# An antibody Fv against an actinomycete glutaredoxin family protein

The starting design was an antibody Fv that sat against a largely helical face of its target, a glutaredoxin family protein from Actinomycetes.

Target sequence: MVEITLIAKPGCHLCDEARPIVERVVAGFDGVAMTEVSILDDPALEARWADDIPVVLIDGRPHSSWRVDPEKLADRIRSRLTA

Starting design: VH: EVQLQESGPSLVKPSQTLSLTCSVTGDSVTSGYSSWIRKFPGNKLEYMGYIDYDGSTRYHPSLKSRISITRDTSKNQYYLQLNSVTTEDTATYYCARYGGSYWGQGTSVTVSS VL: DIVLTQSPATLSVTPGDSVSLSCRASQSVLGFLHWYQQKSHESPRLLIKYADILESGIPSRFSGSGSGTDFTLSINSVETEDFGMYFCQQVLRFPYTFGGGTKLEIK

The predicted pose of the binder on its target:
């Protein structure tokens, strides 16, 4: 199971652009789970990530910030599913 | 309201450099992807390349040796430069932004001696 | 490069008909397919993004469906302003290729 986390906040334009991209990539694979977390709900996340949102984590490790490239995200997920 | 307008020559001789400008109003040229797309006679569309908000570029492999996309943030413009043109570069050239949400009107370019 | 094949090449209809236009990709593009309309002497107009999301300002008679390699643009009750060219574009893998187009014309 590959876990994808989107770190975002409400009212973030870049986050709203990234969300449908991440969702459509994730929907293309079996064995992938996606969660979204808001920096407004966790001061530690805000302290760490506020200037970098939207952040995509793959199995807890940073993959991208601000913009999501669907090709790179899909390739990385495929690599993780075979590891 | 975001508006895009292409400008440049309508006729270019073979072997010369085609230079086009996209003027952007209602938005910053650094707020998203800025791309060039062309339409050949016969209705074939080709995505030529883009420049991203951070200035990074990506170009169609068949054009990689001849194409440059740049921008000027103070003028809110971005540019296409296509070197060593041939008659096969005859097309209508469009600037487009935000994955095709906004298009310029298009500018017709003929490459002929 | 991912090749997009659109069919039919031409579709002749009477206003009020409902139609479906096909786009088939040479390999999976997941859900990363856009649809455009282009009328004579106009710029392309984005209708549908990411296979099934209607662009703001586009009439609800337009809809999109599909995933992977097979995609459909549907127009429920064609209106006279809908005649023109329709193109699909994949936006998963650069270069972002377009289909050859379907011409929607009046019967």
């Amino acid at each position: 199971m590959v876990e994808i986390t989107l770190i975002a906040k409400p009212g973030c334009h870049l986050c709203d652009e990234a969300r449908p991209i991440v969702e459509r990539v994730v929907a293309g694979f079996d064995g992938v789970a996606m969660t979204e977390v808001s920096i407004l709900d966790d001061p530690a996340l805000e302290a760490r990530w506020a200037d970098d949102i939207p952040v995509v984590l793959i199995d807890g490790r940073p993959h991208s910030s601000w913009r999501v490239d669907p090709e790179k995200l899909a390739d990385r997920i495929r690599s993780r599913l075979t590891a | 309201e975001v508006q895009l307008q292409e400008s440049g020559p309508s006729l270019v001789k073979p072997s010369q450099t085609l230079s086009l400008t996209c003027s952007v109003t209602g938005d910053s040229v650094t707020s998203g992807y800025s791309s060039w797309i062309r339409k050949f006679p016969g209705n074939k569309l080709e995505y030529m390349g883009y420049i991203d908000y951070d200035g990074s570029t990506r170009y169609h492999p068949s054009l990689k040796s001849r194409i440059s996309i740049t921008r000027d943030t103070s003028k809110n413009q971005y540019y296409l430069q296509l070197n060593s043109v041939t008659t096969e570069d005859t097309a209508t050239y469009y600037c487009a932004r935000y994955g095709g949400s906004y298009w310029g009107q298009g500018t017709s370019v003929t490459v002929s001696s | 490069d991912i090749v997009l094949t659109q069919s039919p090449a031409t579709l002749s209809v009477t206003p009020g008909d409902s139609v479906s236009l096909s786009c088939r990709a040479s390999q999976s593009v997941l859900g990363f397919l856009h649809w455009y309309q282009q009328k004579s002497h106009e710029s392309p107009r984005l209708l549908i993004k990411y296979a099934d999301i209607l662009e703001s300002g586009i009439p609800s008679r337009f809809s999109g469906s599909g995933s992977g390699t097979d995609f459909t643009l549907s127009i429920n009750s064609v209106e006279t302003e809908d005649f023109g060219m329709y193109f699909c574009q994949q936006v998963l893998r650069f270069p972002y290729t377009f289909g050859g187009g379907t011409k929607l014309e009046i019967k």

All structures and binding effects here were estimated by computation, and only experiments could confirm them. Numbering runs sequentially along each chain and follows no antibody scheme. Binder residues are marked VH or VL, and unmarked residues belong to the target.

The light chain lay across the helices. In CDR-L1, VL L30 rested against V25 and G28, while VL F32 covered I21, R24, V25 and P70. CDR-L2 gathered around R24, with a backbone hydrogen bond involving VL Y50, a salt bridge from VL D52 and nonpolar contact from VL I53. In CDR-L3, VL L92 met P70, and VL R93 paired with E71 and D75.

On the heavy chain, VH Y33, VH D52 and VH Y53 met the loop around R67, and VH R58 formed a salt bridge with E71. Each new design was made from the best one so far, the baseline, and compared with it.

## CDR-L2 and CDR-L3 along the helices

The first design carried VL I53L, and computed binding went up. Isoleucine and leucine both lay against R24, so the partner stayed the same. Leucine branches farther from the backbone and may have fitted the arginine's hydrocarbon stem more comfortably, though the contacts alone did not explain the gain. This design became the baseline.

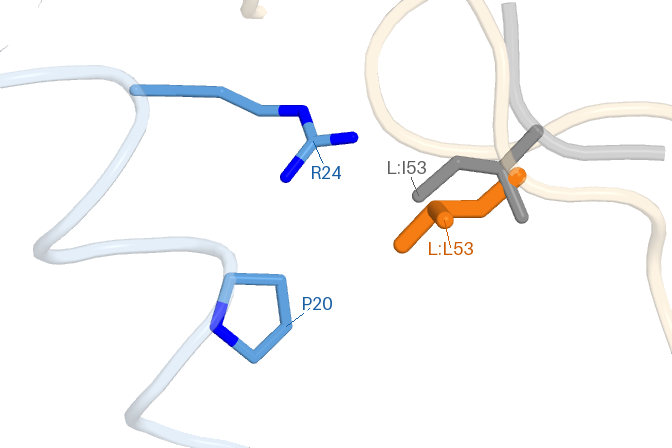
VL I53L is shown near P20 and R24, with the old side chain in gray, the new one in orange and the target's residues in blue. Throughout, dashed lines are the polar contacts of just the one model drawn; the description keeps to bonds found in a majority of the models.

With VL Y50R, the modelled interaction got much weaker. The tyrosine had leaned on I21 and R24 and made a backbone hydrogen bond with R24, whereas the arginine variant could not be placed reliably on the target. Removing a broad aromatic surface and putting a positive charge beside R24 could both have hurt. The baseline kept its tyrosine.

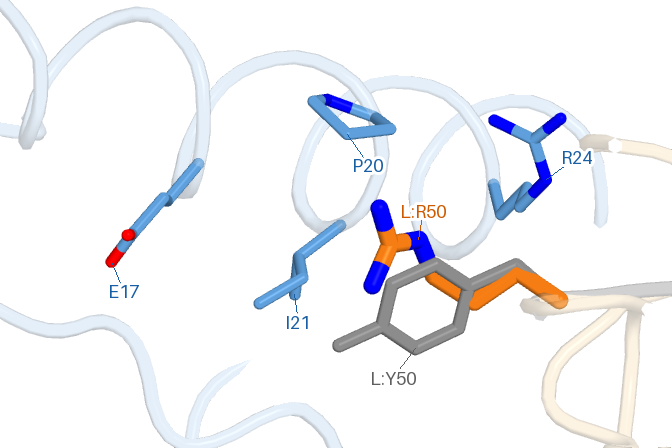
VL Y50R is overlaid on the earlier design's pose, near E17, P20, I21 and R24.

The edit VL R93L was expected to reduce affinity sharply. The arginine had lain along E71 and formed salt bridges with E71 and D75, despite the like charge of R78 nearby. With leucine, no dependable binding arrangement emerged. The attraction to the acidic residues probably mattered more than any repulsion from R78, and the arginine stayed.

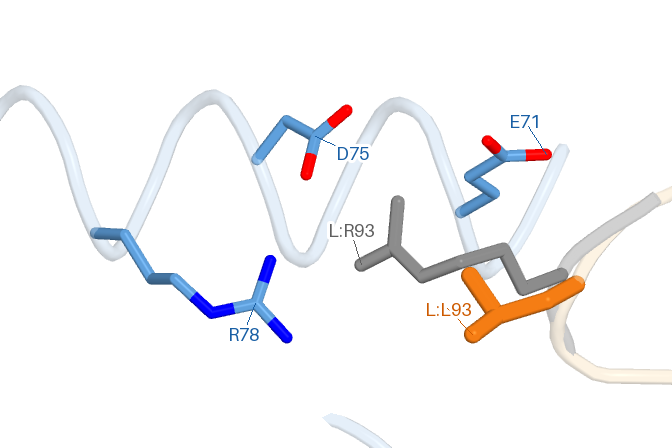
VL R93L is shown with E71, D75 and R78.

Next came VL D52E, which was computed to be strongly unfavorable. The aspartate had formed a salt bridge with R24, and the glutamate variant's position on the target was uncertain. The edit preserved the charge and added just one methylene group, which suggested that the reach of the acid mattered too. The baseline was unchanged.

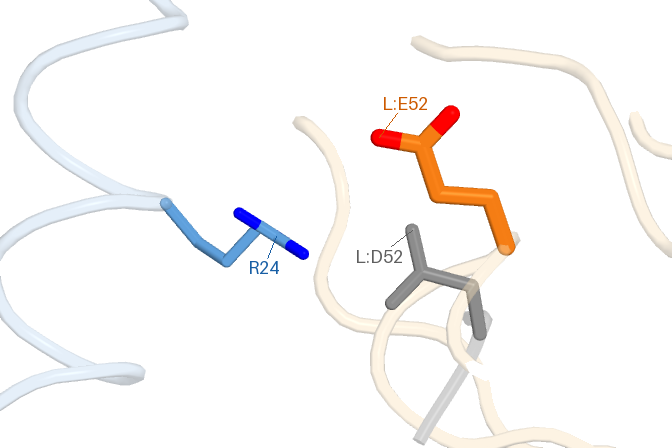
VL D52E is shown beside R24.

A design with VL L92I was far inferior by the score. Leucine had rested against P70, but isoleucine left the complex without a trustworthy model. These side chains are isomers, so shape was the likely issue: branching next to the backbone may have spoiled the fit against the proline ring. Leucine was retained.

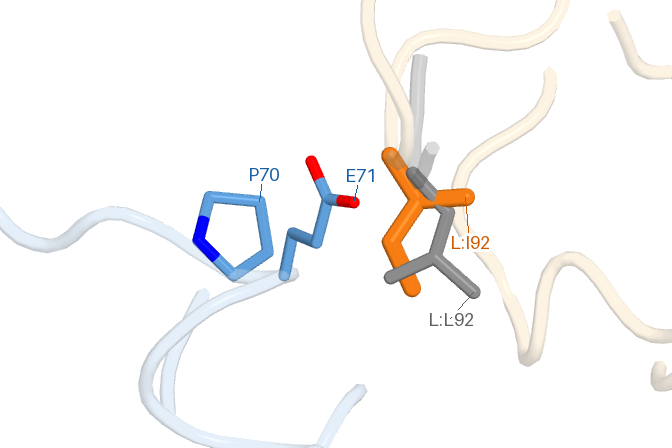
VL L92I is shown near P70 and E71.

When VL L53W was introduced, computed binding went down steeply. The leucine had touched R24, and the tryptophan variant settled into no convincing pose. An indole can stack well against arginine, but here its bulk may have crowded the neighboring CDR-L2 residues that also held R24. The baseline kept leucine.

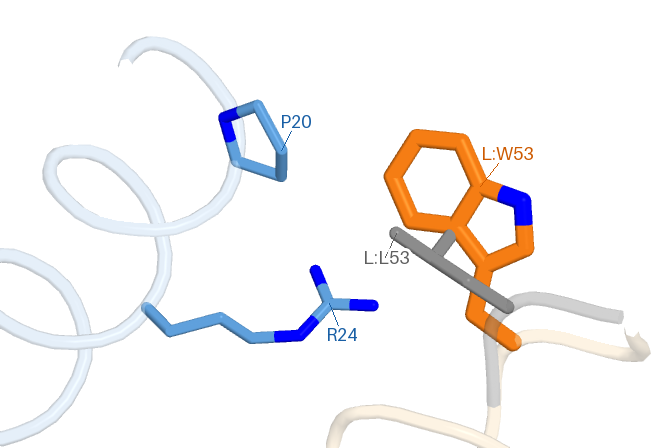
VL L53W is shown with P20 and R24.

The edit VL L92Y was computed to be unfavorable. Tyrosine preserved the leucine's contact with P70 and extended to E71. Next door, however, VL R93 lost its salt bridge with D75 and no longer sat close to R78. The larger ring may have displaced that arginine, gaining surface at the cost of a useful charge pair. It was not carried forward.

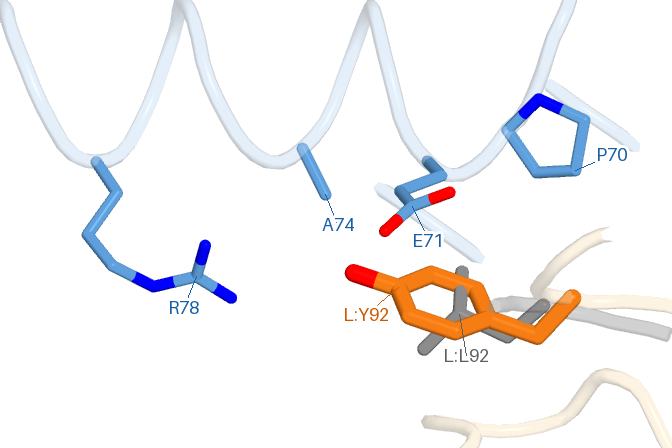
VL L92Y is shown among P70, E71, A74 and R78.

## The CDR1 loops and their surroundings

On the heavy chain, VH Y33E was expected to enhance affinity. Although the tyrosine had touched R67 in the starting model, it had no consistent target contact in the baseline, and neither did the glutamate. Elsewhere, VH Y53 regained contact with W66. A small shift in the loops or a longer-range attraction to R67 might have helped, but no direct contact of the glutamate explained the result. This design became the baseline.

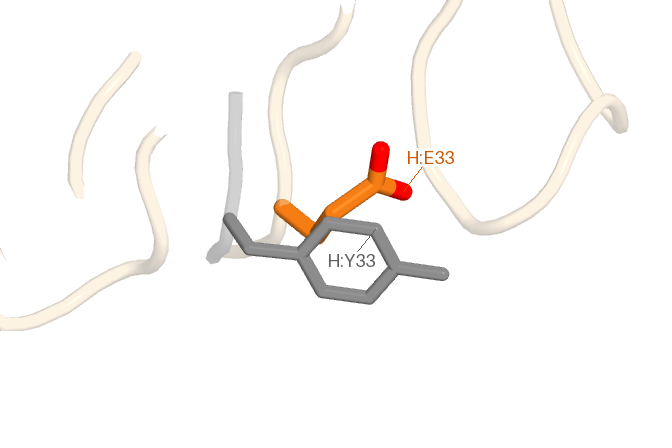
VH Y33E is shown with no target residue close enough to be drawn.

The next design combined VH S31D, VL L92E and VL F94L, and the modelled interaction became far weaker. Beforehand, VH S31 had made a backbone hydrogen bond with R67, VL L92 had rested on P70, and VL F94 had only grazed E71. Afterward, the binding mode was unresolved. A glutamate against P70 and near the acidic E71 was a plausible liability, but the effects of the edits could not be separated. None was kept.

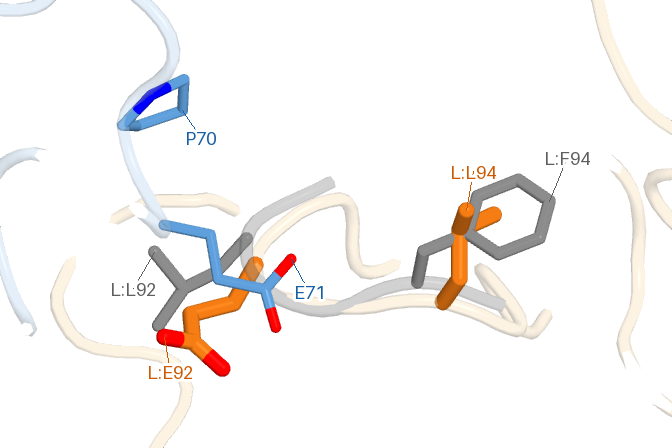
VL L92E and VL F94L are overlaid on the earlier design's pose, near P70 and E71.

With VL F32L, computed binding went up. Phenylalanine had spanned I21, R24, V25 and P70, while leucine touched only R24 and P70. At the same time, VL L30 picked up contact with V25. The smaller side chain, still hydrophobic, may have let CDR-L1 settle better against the helix even as it covered less of the target itself. The edit joined the baseline.

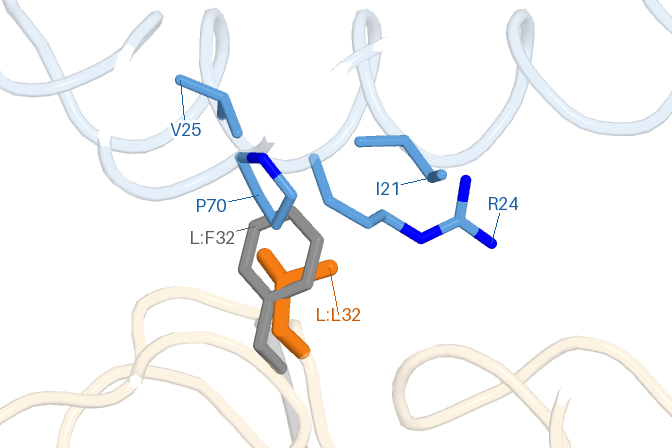
VL F32L is shown with I21, R24, V25 and P70.

The edit VL L54R left computed binding essentially unchanged. Neither leucine nor arginine made lasting contact with the target, which probably explained why such a large change in chemistry mattered so little. The baseline stayed as it was.

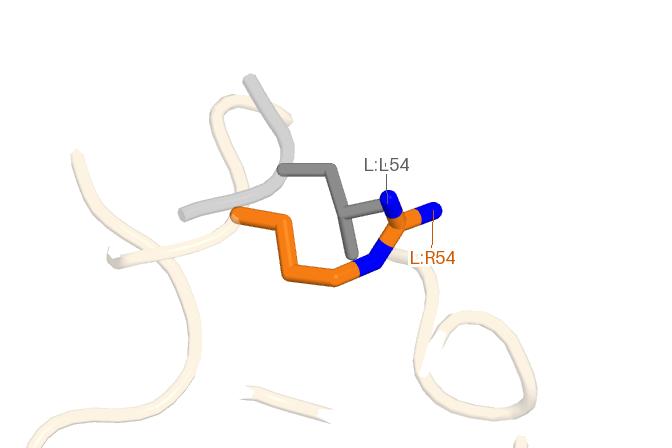
VL L54R is shown without target residues, as none lies near enough to be drawn.

## The acidic patch and the heavy-chain rim

A design combining VH Y98I, VL L53Q and VL F94R was superior by the score. VH Y98 had brushed H13 and E17, and the isoleucine made no regular contact. VL L53, by then resting against P20, became a glutamine that only skimmed P20 and R24.

The clearest change was at VL position 94, where the phenylalanine's faint touch on E71 gave way to salt bridges from arginine to D69 and E71. A positive side chain suited this acidic patch and offered a likely explanation, although no design tested it alone. All three edits entered the baseline.

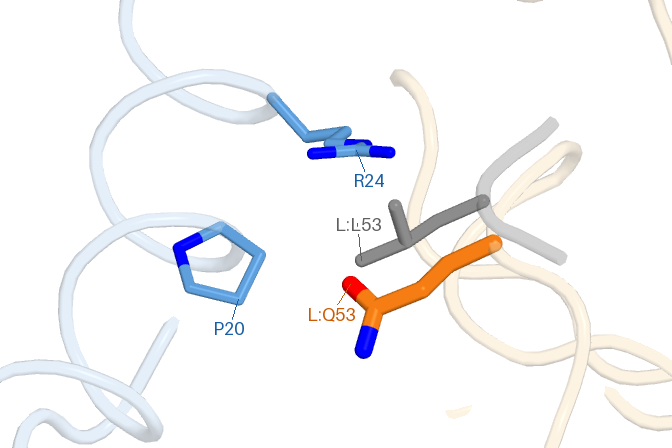
VL L53Q is shown near P20 and R24.

With VL R93Y, the modelled interaction got weaker. Tyrosine still lay along E71 and formed a hydrogen bond with R78, the residue whose charge had opposed the arginine. But the salt bridges with E71 and D75 were gone. As with leucine earlier, a neutral side chain seemed unable to make up for that charge pairing, and the arginine remained.

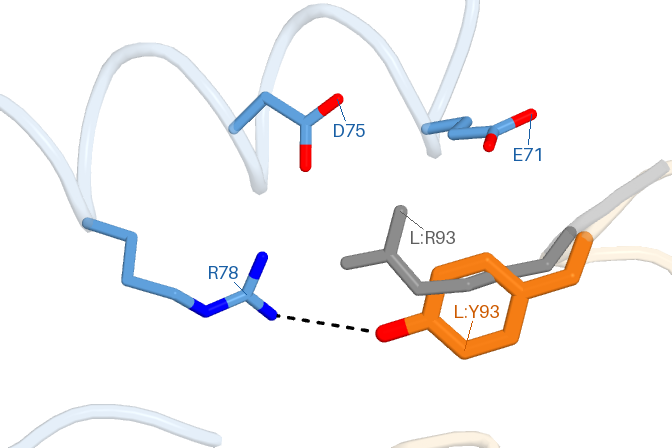
VL R93Y is shown with E71, D75 and R78.

Together, VH S31A, VH R58I and VL L30T were computed to be favorable. VH S31 no longer had a persistent contact in the baseline, and the alanine just reached R67. VH R58 had only glanced against K72, and the isoleucine stayed clear of the target. Threonine at VL position 30 preserved the leucine's contacts with V25 and G28.

Elsewhere, VL L32 gained contact with V25, and VL R94 added a backbone hydrogen bond with E71. The light chain may have seated more snugly, and removing a positive charge near K72 may also have helped, but no single edit could be credited. This design became the baseline.

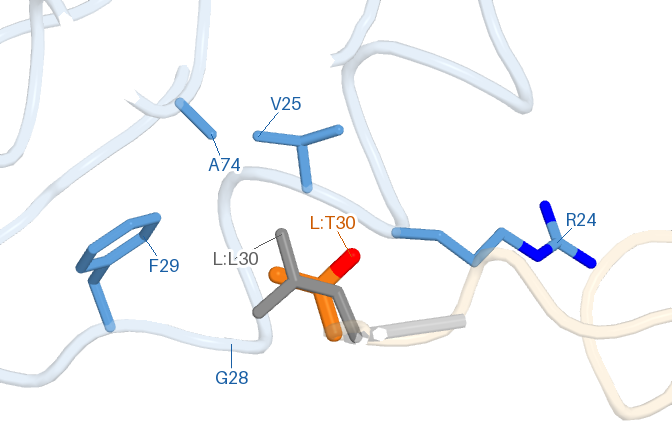
VL L30T is shown among R24, V25, G28, F29 and A74.

## CDR-L2 and CDR-L1 at the R24 helix

The edit VL D52S was expected to reduce affinity greatly. The aspartate had still been paired with R24, and the serine variant could not be positioned with any certainty. Serine lacked the charge, while the earlier glutamate had the charge with a longer reach. Together they suggested that this site needed an acid of the aspartate's length, which the baseline kept.

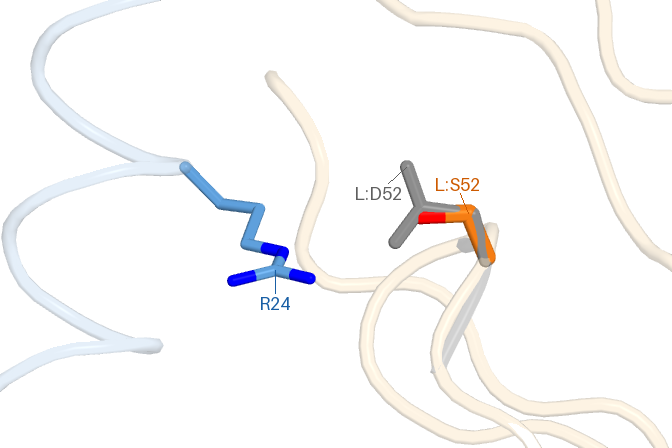
VL D52S is overlaid on the earlier design's pose beside R24.

For VL T30S, computed binding went down by a wide margin. Threonine had nestled against V25 and G28, whereas serine yielded no reliable model of the complex. Both leucine and threonine had offered nonpolar surface there, so losing the threonine's methyl group may have left too little to meet the helix. The threonine stayed.

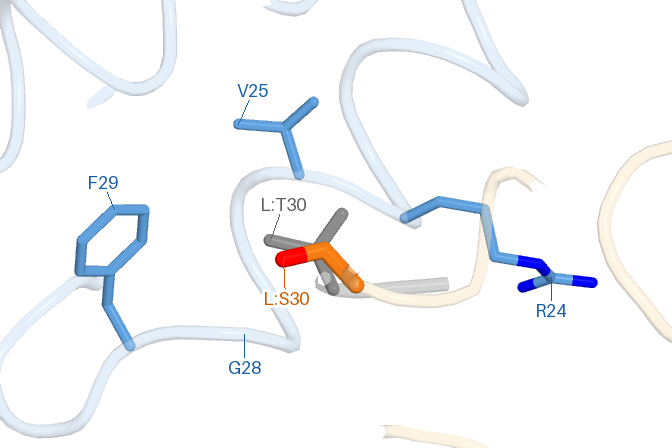
VL T30S is shown with R24, V25, G28 and F29.

## The whole interface

The best design overall was the baseline reached with VH S31A, VH R58I and VL L30T. It also carried VH Y33E, VH Y98I, VL F32L, VL F94R and glutamine in place of the original VL I53. It was far superior to the start by the score, and its interface was predicted with confidence.

Final design: VH: EVQLQESGPSLVKPSQTLSLTCSVTGDSVTAGESSWIRKFPGNKLEYMGYIDYDGSTIYHPSLKSRISITRDTSKNQYYLQLNSVTTEDTATYYCARIGGSYWGQGTSVTVSS VL: DIVLTQSPATLSVTPGDSVSLSCRASQSVTGLLHWYQQKSHESPRLLIKYADQLESGIPSRFSGSGSGTDFTLSINSVETEDFGMYFCQQVLRRPYTFGGGTKLEIK

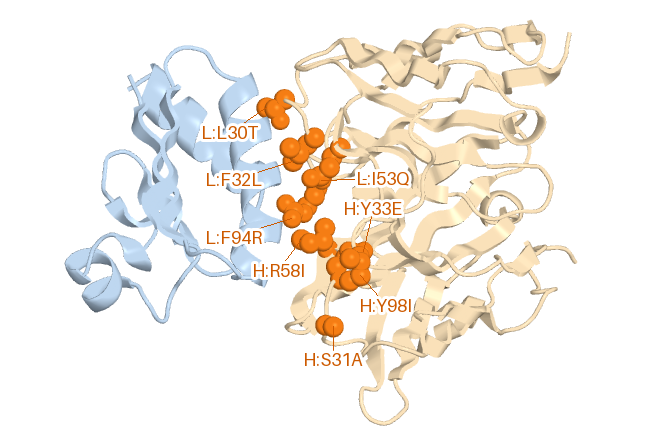
The whole final complex is shown with the target in pale blue, the binder in pale orange and the side chains that differ from the start as orange spheres.

The predictions favored an interface carried mainly by the light chain, with VH Y53 resting against R67 at its edge. Around R24, they favored the aromatic VL Y50, which also covered P20 and I21, and the short acid VL D52, supported by a backbone hydrogen bond from VL G31. The nonpolar surface at V25, G28 and P70 was best met by modest side chains: threonine at VL position 30 and leucine at VL positions 32 and 92. Against D69, E71 and D75, the favored design placed arginines at VL positions 93 and 94, although the latter was tested only alongside other edits.

The predictions argued against replacing VL Y50 with a positive residue, lengthening or neutralizing VL D52, and removing the charge of VL R93. They also disfavored tryptophan at VL position 53, isoleucine or tyrosine at VL position 92, and serine at VL position 30. In these models, the target called for opposite charges at R24 and the acidic patch, with closely fitted nonpolar side chains between them.